Target, a bacterial catechol 2,3-dioxygenase: MDLKLHHVNYSTKNVKALSDFYKSLFNLTPAHAGAHTQIVSQGYDGQVEFLTDGTTEFHIAPQDLGVAFRTKQSLNPLDRGHIAFRTDDIEAFKTMLNEKGIQFADYGVWAVGGWYQIFLQDPDGTIIEVHQVDYKEAG

Starting design, a 66-residue minibinder: GQEAKDLIEFLLRQKREGFHMTEEQMRELLREYMPPEKADRIAELIMEEEDDDIDEVVERIARAVL

Here is the predicted structure of the unmutated complex.
């Protein structure tokens, strides 16, 4: 399985202020218009601003302290920021985590259309997303 | 009510599993479901709790504050 750093996620109480900060100081621009379709009906309806430097994406997301409670998940990906890796084989990655005894929250295709998302913590509590795009059920 | 107890149980389980929410964040979430005085007291009690019997702890906190 391949793993690449894909984006940084920020959880903020003020999307406009944080987005303007990064655009102004780091010359970030909107990611492709319509590049990501948010799913807003599965427990998180925050309007995320997707920015890029041409190589890496920066997701400026409204903080939502209740997401894990509403979705019955063990980890909240939107109470603080997280880093995200993209893989071509999310099922192999989950298998590896289970073999290593590493707990993760399995959100499935959840906040972004076609993305299968899981979340875990590193030993210092940093939240890590791992996702596969264009996810389809086996078969 | 029961939604408040469900949230208390959820927060206790998160704490036991090592998924970190700060006490301030916990207060902010609880205030969405109950008056601020109760929310703040419950957050304090959750942060102090060390008992593994989640169901007993939920009932004890609910009786003391709710």
């Amino acid at each position: 399985m391949d793993l690449k750093l894909h984006h940084v996620n920020y959880s903020t109480k003020n999307v406009k202020a944080l987005s303007d900060f990064y655009k102004s100081l780091f010359n970030l621009t909107p990611a492709h218009a319509g590049a990501h379709t948010q799913i807003v009906s599965q427990g998180y309806d925050g309007q995320v601003e997707f920015l890029t430097d041409g190589t890496t994406e920066f997701h400026i997301a409204p903080q939502d302290l209740g997401v894990a409670f509403r979705t019955k998940q063990s980890l909240n990906p939107l109470d603080r920021g997280h880093i995200a890796f993209r893989t071509d084989d999310i099922e192999a990655f989950k298998t590896m985590l289970n073999e290593k005894g590493i707990q993760f929250a399995d959100y499935g295709v959840w906040a972004v259309g076609g993305w299968y998302q899981i979340f875990l913590q590193d030993p210092d509590g940093t939240i890590i997303e791992v996702h596969q795009v264009d996810y389809k059920e086996a078969g | 009510g029961q939604e408040a107890k469900d949230l208390i149980e959820f927060l206790l389980r998160q704490k036991r599993e090592g998924f970190h929410m700060t006490e301030e964040q916990m207060r902010e979430l609880l205030r969405e479901y109950m008056p601020p005085e109760k929310a703040d007291r419950i957050a304090e009690l959750i942060m102090e709790e060390e008992d593994d019997d989640i169901d007993e702890v939920v009932e004890r906190i609910a009786r003391a504050v709710l």

The target site comprised a short helix bearing Ala68 and Phe69, loops containing Leu65, Gln73 to Leu75, Asp79 and Arg80, and the region around Gln121. Binder residues Asp6, Leu7 and Phe10 in helix 1 and Tyr33 in helix 2 gathered around target Phe69. The loop between these helices placed Phe19 against target Ser74, Leu75 and Gln121, while helix 2 covered target Leu65.

Nothing was measured; all structures and outcomes here are computed predictions.

## Step 1: L7N/E28R

L7N/E28R reduced predicted binding. In the starting design, binder Leu7 lay against target Phe69, and binder Glu28 formed a salt bridge with target Lys13. The variant could not be placed reliably. Either the loss of a hydrophobic side chain or the charge reversal could have been responsible, and neither mutation was kept.

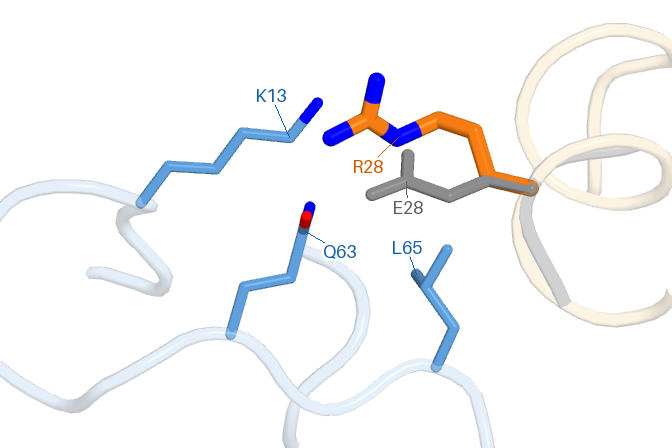
E28R laid onto the earlier pose, with the old side chain in gray, the new one in orange, and target Lys13, Gln63 and Leu65 in blue. Here and below, any dashes link polar atoms that lie close in one sampled model; the text goes by what most predictions agree on, which may be fewer bonds.

## Step 2: H20L

H20L, in the binder loop, scored above the starting design and became the parent sequence. Histidine and leucine both only grazed target Arg80, so the contacts did not explain the gain.

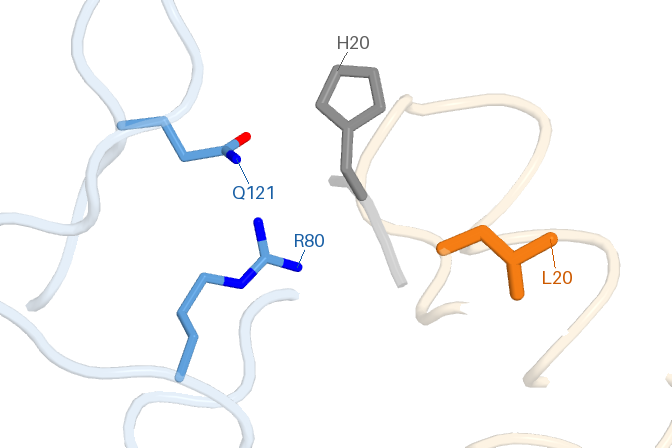
H20L beside target Arg80 and Gln121.

## Step 3: F10W/Q25L

With F10W/Q25L, predicted binding was greatly improved. Binder Trp10 preserved the packing against target Ala68 and Phe69 and added a hydrogen bond to the Gln73 backbone, which a phenylalanine ring, lacking the indole NH, cannot make. Binder Gln25 had touched target Leu65 and hydrogen-bonded to the Asp79 backbone; leucine instead rested against Asp79 and Arg80. Binder Leu20 also gained a backbone hydrogen bond to target Gln121. This step did not separate the two mutations, and both were carried forward.

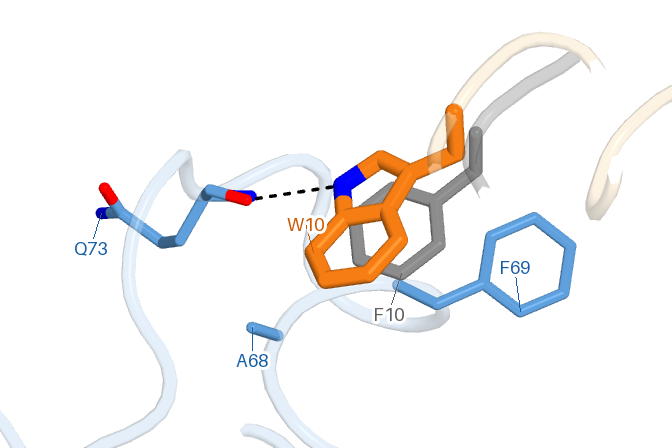
F10W with target Ala68, Phe69 and Gln73.

## Step 4: W10F/L20Y

W10F/L20Y scored far below the parent sequence and was dropped. Binder Phe10 still met target Ala68 and Phe69 but lost the bond to Gln73. Binder Tyr20, like leucine, made backbone hydrogen bonds to target Arg80 and Gln121 and touched Gly125. This pointed to position 10, although a cost from the bulkier tyrosine could not be excluded.

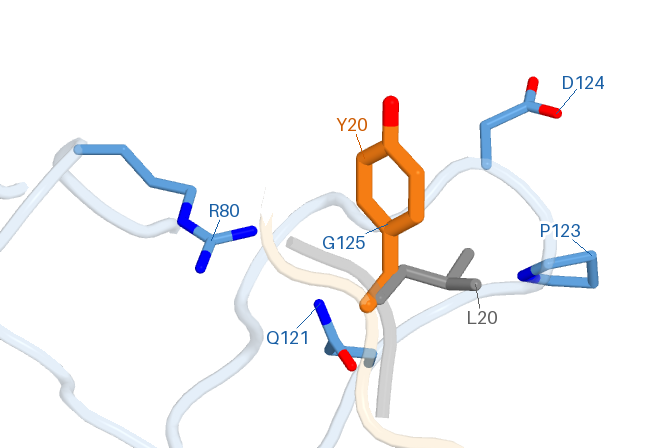
L20Y among target Arg80, Gln121 and Pro123 to Gly125.

## Step 5: W10L/L25Q

W10L/L25Q was predicted to weaken binding sharply. Binder Leu10 reached only target Phe69, giving up Ala68 and Gln73, and binder Gln25 returned to its original contacts. Binder Leu20 also lost its backbone bonds to target Arg80 and Gln121, suggesting that the helices influenced how the loop sat. The parent sequence was retained.

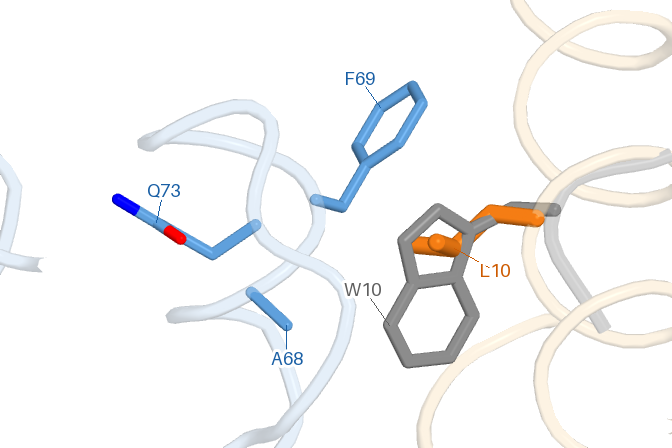
W10L with target Ala68, Phe69 and Gln73.

## Step 6: L20K/Y33I

Predicted binding fell steeply with L20K/Y33I, which was discarded. Binder Leu20 had sat against target Gly125, and binder Tyr33 against target Phe69; the variant gave no dependable complex. A new charge in the loop and the loss of an aromatic ring were both plausible causes.

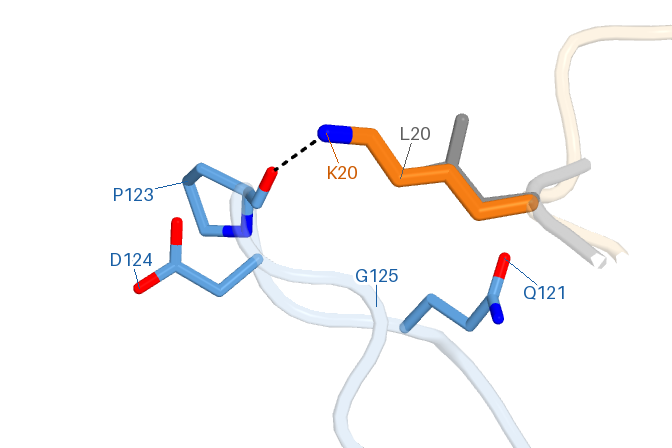
L20K near target Gln121 and Pro123 to Gly125.

## Step 7: L7R

L7R was expected to reduce affinity greatly and was not kept. Leucine had packed against target Phe69, whereas arginine left the binder's placement uncertain. As a single mutation, it suggested that a long, charged side chain was a poor fit for the hydrophobic cluster around that ring.

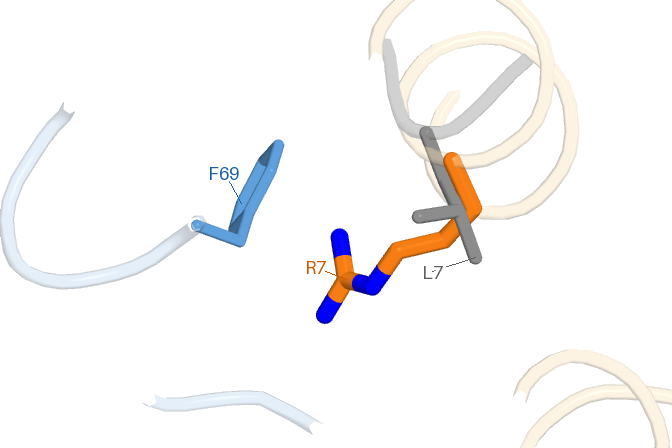
L7R next to target Phe69.

## Step 8: L25E

L25E scored far below the parent sequence, so leucine stayed. Glutamate exchanged the packing against target Asp79 and Arg80 for a contact with Leu65 and a salt bridge to Arg80. Meanwhile, binder Trp10 lost its bond to target Gln73, and binder Phe19 lost target Ser74 and Gln103. The new charge pair apparently could not make up for poorer seating elsewhere.

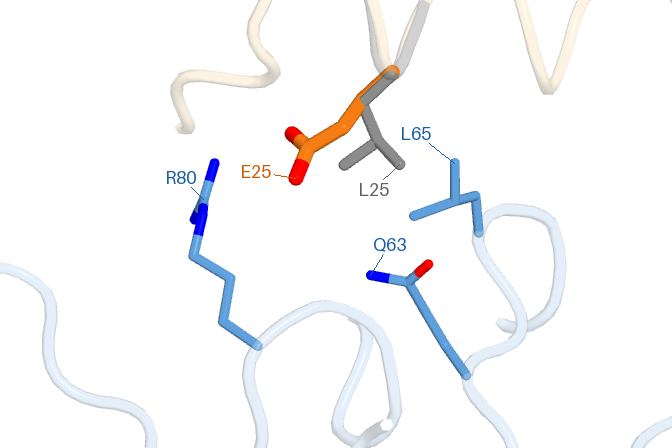
L25E with target Gln63, Leu65 and Arg80, the old binder laid onto the new pose.

## Step 9: E17Q/G18K

E17Q/G18K strongly reduced predicted binding and was set aside. Binder Glu17 had made a backbone hydrogen bond to target Gln103, while binder Gly18 had no persistent contact. No reliable pose emerged for the variant. Glycine may have allowed a turn out of helix 1 that lysine disfavors, but that mutation was not tested alone.

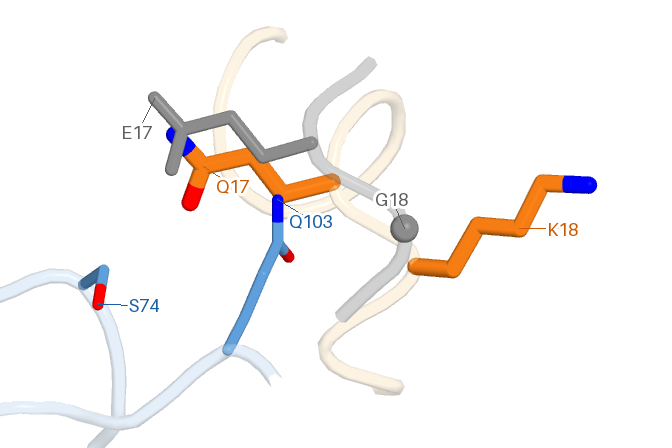
E17Q/G18K near target Ser74 and Gln103.

## Step 10: E17M/E56A

E17M/E56A was expected to enhance affinity, and both mutations entered the parent sequence. Binder Met17 traded the backbone bond to target Gln103 for packing against Ser74, and binder Phe19 and Leu20 both gained packing against target Gln121. Position 56, in binder helix 4, had no lasting target contact before or after. The contact changes centered on the loop, though a contribution from E56A remained possible.

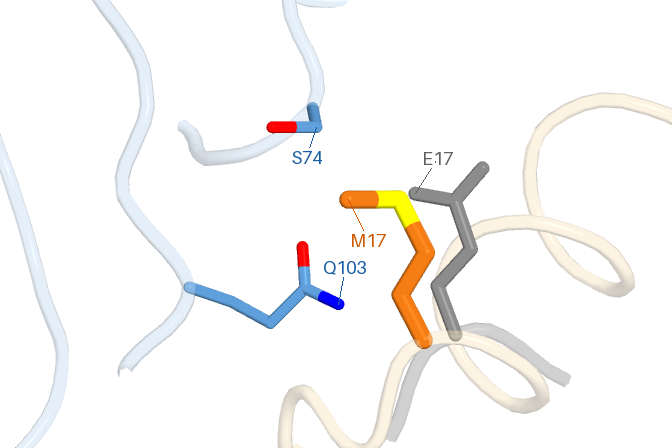
E17M near target Ser74 and Gln103.

## Step 11: F19T/L20Q

For F19T/L20Q, predicted binding was greatly reduced. Binder Phe19 had spanned target Ser74, Leu75, Gln103 and Gln121, whereas threonine only brushed Leu75 and Gln121. Binder Gln20 hydrogen-bonded to target Arg80 and the Asp124 backbone, replacing leucine's backbone bonds. These polar contacts seemingly did not compensate for the lost ring and backbone pairing, and the variant was dropped.

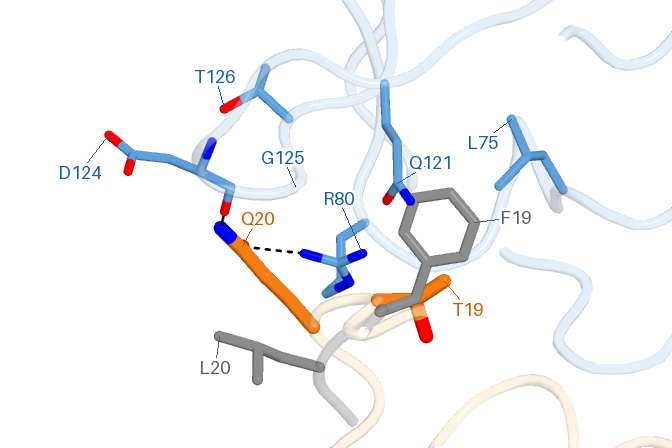
F19T/L20Q with target Leu75, Arg80, Gln121 and Asp124, the old binder laid onto the new pose.

## Step 12: L7I/W10L

L7I/W10L scored far below the parent sequence, which was retained. Both original residues had contacted target Phe69, and the variant had no trustworthy pose. Hydrophobic character alone therefore seemed insufficient; the missing indole, the branching of isoleucine, or both may have mattered.

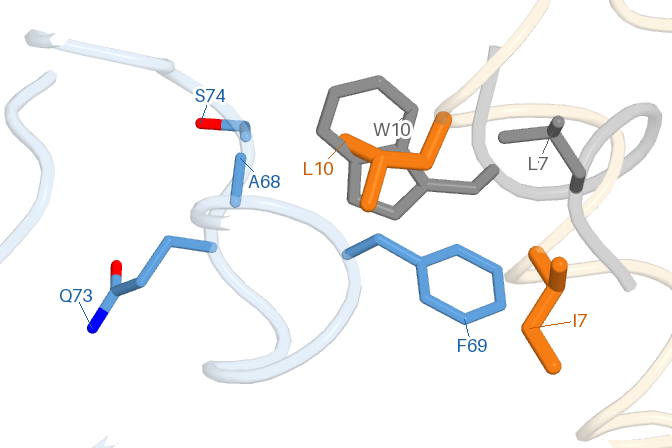
L7I/W10L with target Ala68, Phe69, Gln73 and Ser74.

## Step 13: Q14E

Q14E left predicted binding essentially unchanged. In binder helix 1, Gln14 had hydrogen-bonded to the backbone of target Ser74. Glutamate bonded to and packed against Ser74 and also reached the Leu75 backbone. Possibly offsetting this, binder Met17 lost target Ser74, and the loop lost packing against target Gln121. The mutation was not adopted at this step.

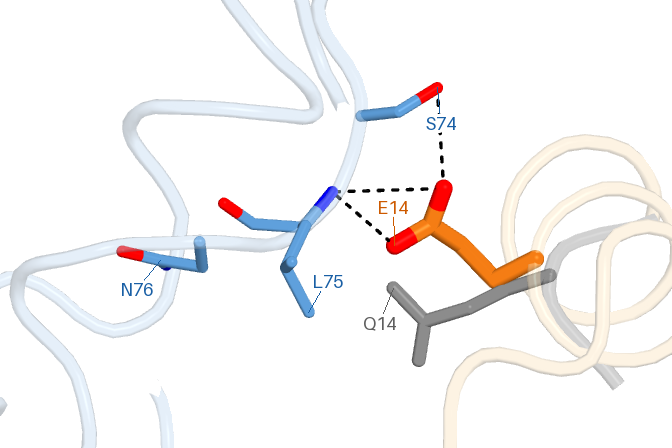
Q14E beside target Ser74, Leu75 and Asn76.

## Step 14: L20I

L20I scored about level with the parent sequence, which stayed in place. Isoleucine lost the packing against target Gln121 but kept the Gly125 contact and the backbone bonds to Arg80 and Gln121, consistent with an interaction made largely through the main chain.

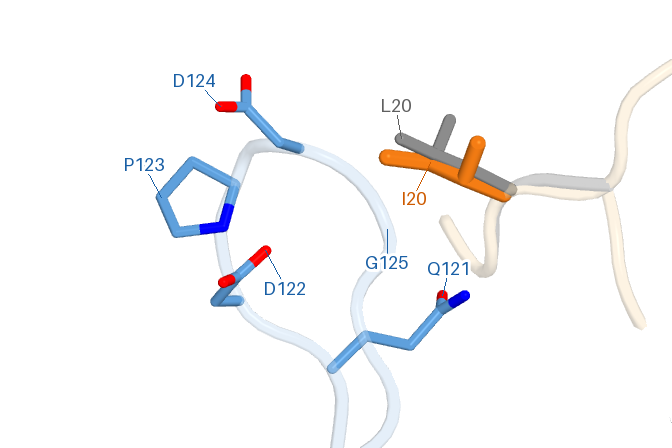
L20I alongside target Gln121 to Gly125.

## Step 15: Q14E/L20I

Combined, Q14E/L20I was predicted to strengthen binding and became the parent sequence. Binder Glu14 again engaged target Ser74 and Leu75, and binder Ile20 kept its backbone bonds. Binder Phe19 exchanged target Gln121 for Phe104, as it had with Q14E alone. The contacts did not reveal why two individually neutral mutations helped together.

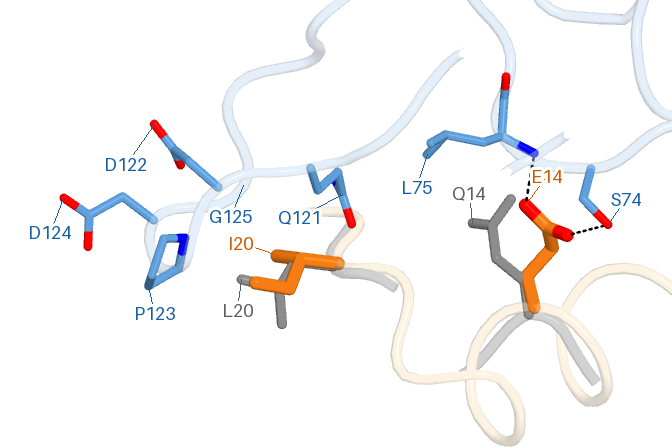
Q14E/L20I with target Ser74, Leu75 and Gln121 to Gly125.

## Step 16: Y33E

A large drop in predicted binding followed Y33E, and tyrosine was kept. Its ring had rested against target Phe69; with glutamate, no convincing complex was obtained. Together with step 6, this suggested that binder position 33 was best served by an aromatic side chain.

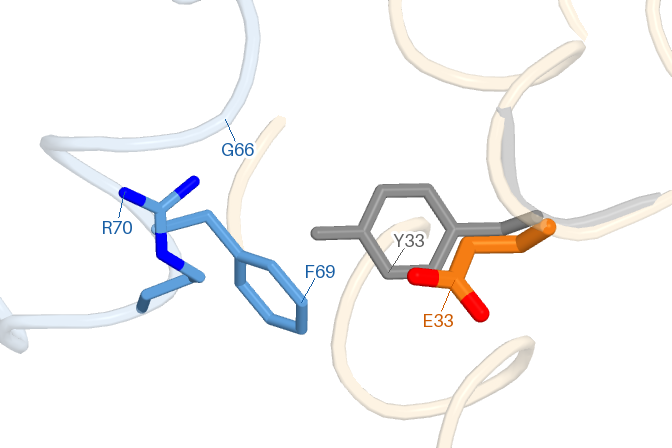
Y33E laid onto the earlier pose, with target Gly66, Phe69 and Arg70.

## Step 17: L7Y/L25R

L7Y/L25R was expected to reduce affinity severely and was discarded. Binder Leu7 had touched target Phe69, and binder Leu25 target Asp79 and Arg80, but the new contacts could not be established. Tyrosine might have crowded the cluster around Phe69, or arginine might have been repelled by Arg80.

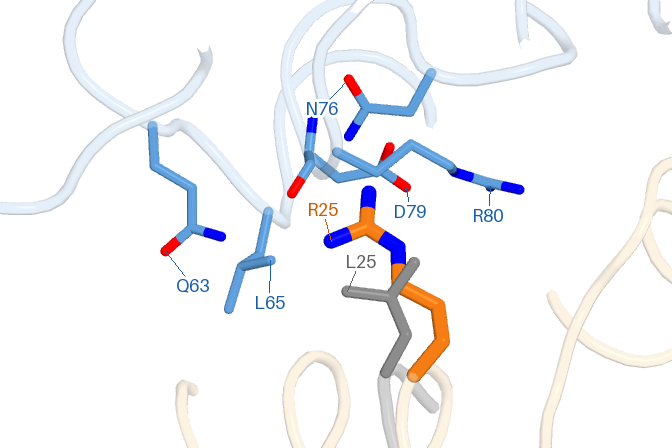
L25R laid onto the earlier pose, with target Leu65, Asp79 and Arg80.

## Step 18: L7T/E32K

L7T/E32K scored far below the parent sequence and was not carried forward. It shortened a side chain facing target Phe69 and reversed the charge of binder Glu32, which had lain against target Leu65. The pose became uncertain, as with every other variant at position 7, so the effect of E32K itself remained unknown.

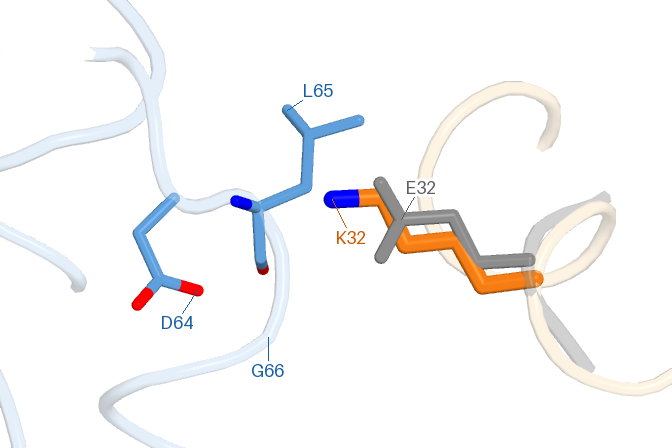
E32K laid onto the earlier pose, with target Asp64, Leu65 and Gly66.

## Step 19: L29V

L29V, in binder helix 2, reduced predicted binding, and leucine was retained. Both side chains contacted target Leu65. The shorter valine may have packed less closely or suited the helix less well, although the contacts showed no difference.

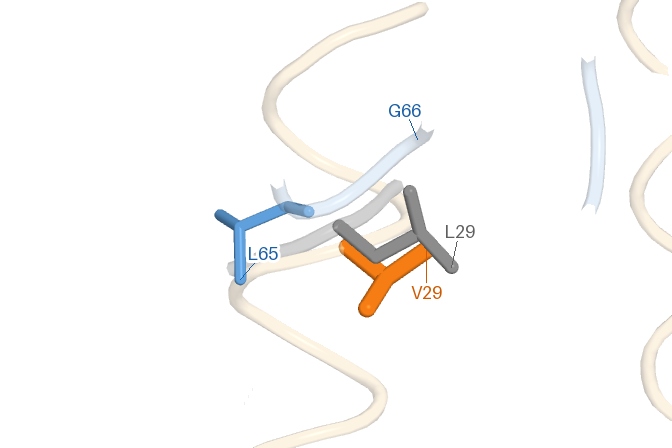
L29V beside target Leu65 and Gly66.

## Final design

The best design came from step 15. It carried F10W/Q14E/E17M/H20I/Q25L/E56A and scored far above the starting design, with a confidently modelled interface.

Final sequence: GQEAKDLIEWLLREKRMGFIMTEELMRELLREYMPPEKADRIAELIMEEEDDDIDAVVERIARAVL

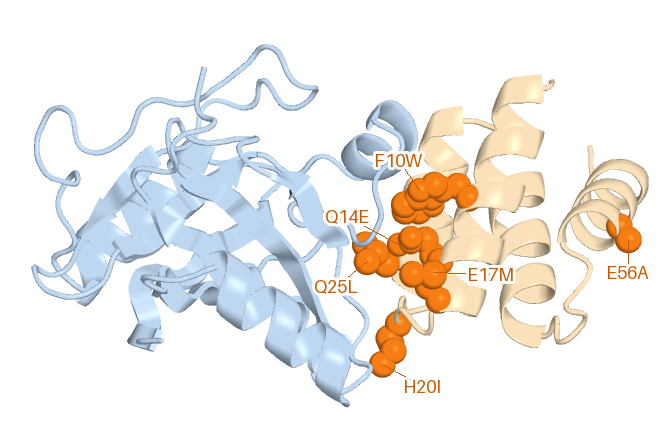
The final complex, with the target in pale blue, the binder in pale orange and the side chains that differ from the start as orange spheres.

## What the predictions favored

The predictions favored enclosing target Phe69 with binder Leu7, Trp10 and Tyr33, the tryptophan also bonding to the target Gln73 backbone. In the binder loop, they favored a large aromatic residue at 19 and leucine or isoleucine at 20, with its backbone bonded to target Arg80 and Gln121. Binder position 14 accepted glutamine or glutamate as a hydrogen-bond partner for target Ser74, with glutamate ahead only alongside Ile20. Binder Met17 was favored together with Ala56. On helix 2, leucine was preferred at 25, against target Asp79 and Arg80, and at 29, against target Leu65.

The clearest changes to avoid were arginine at binder position 7, glutamate at 25 or 33, and valine at 29. Evidence from paired mutations also argued for keeping binder Trp10, Gly18, Phe19, Glu32 and the salt bridge from Glu28 to target Lys13. New polar contacts did not improve predicted binding when they displaced the hydrophobic packing at binder positions 19 or 25.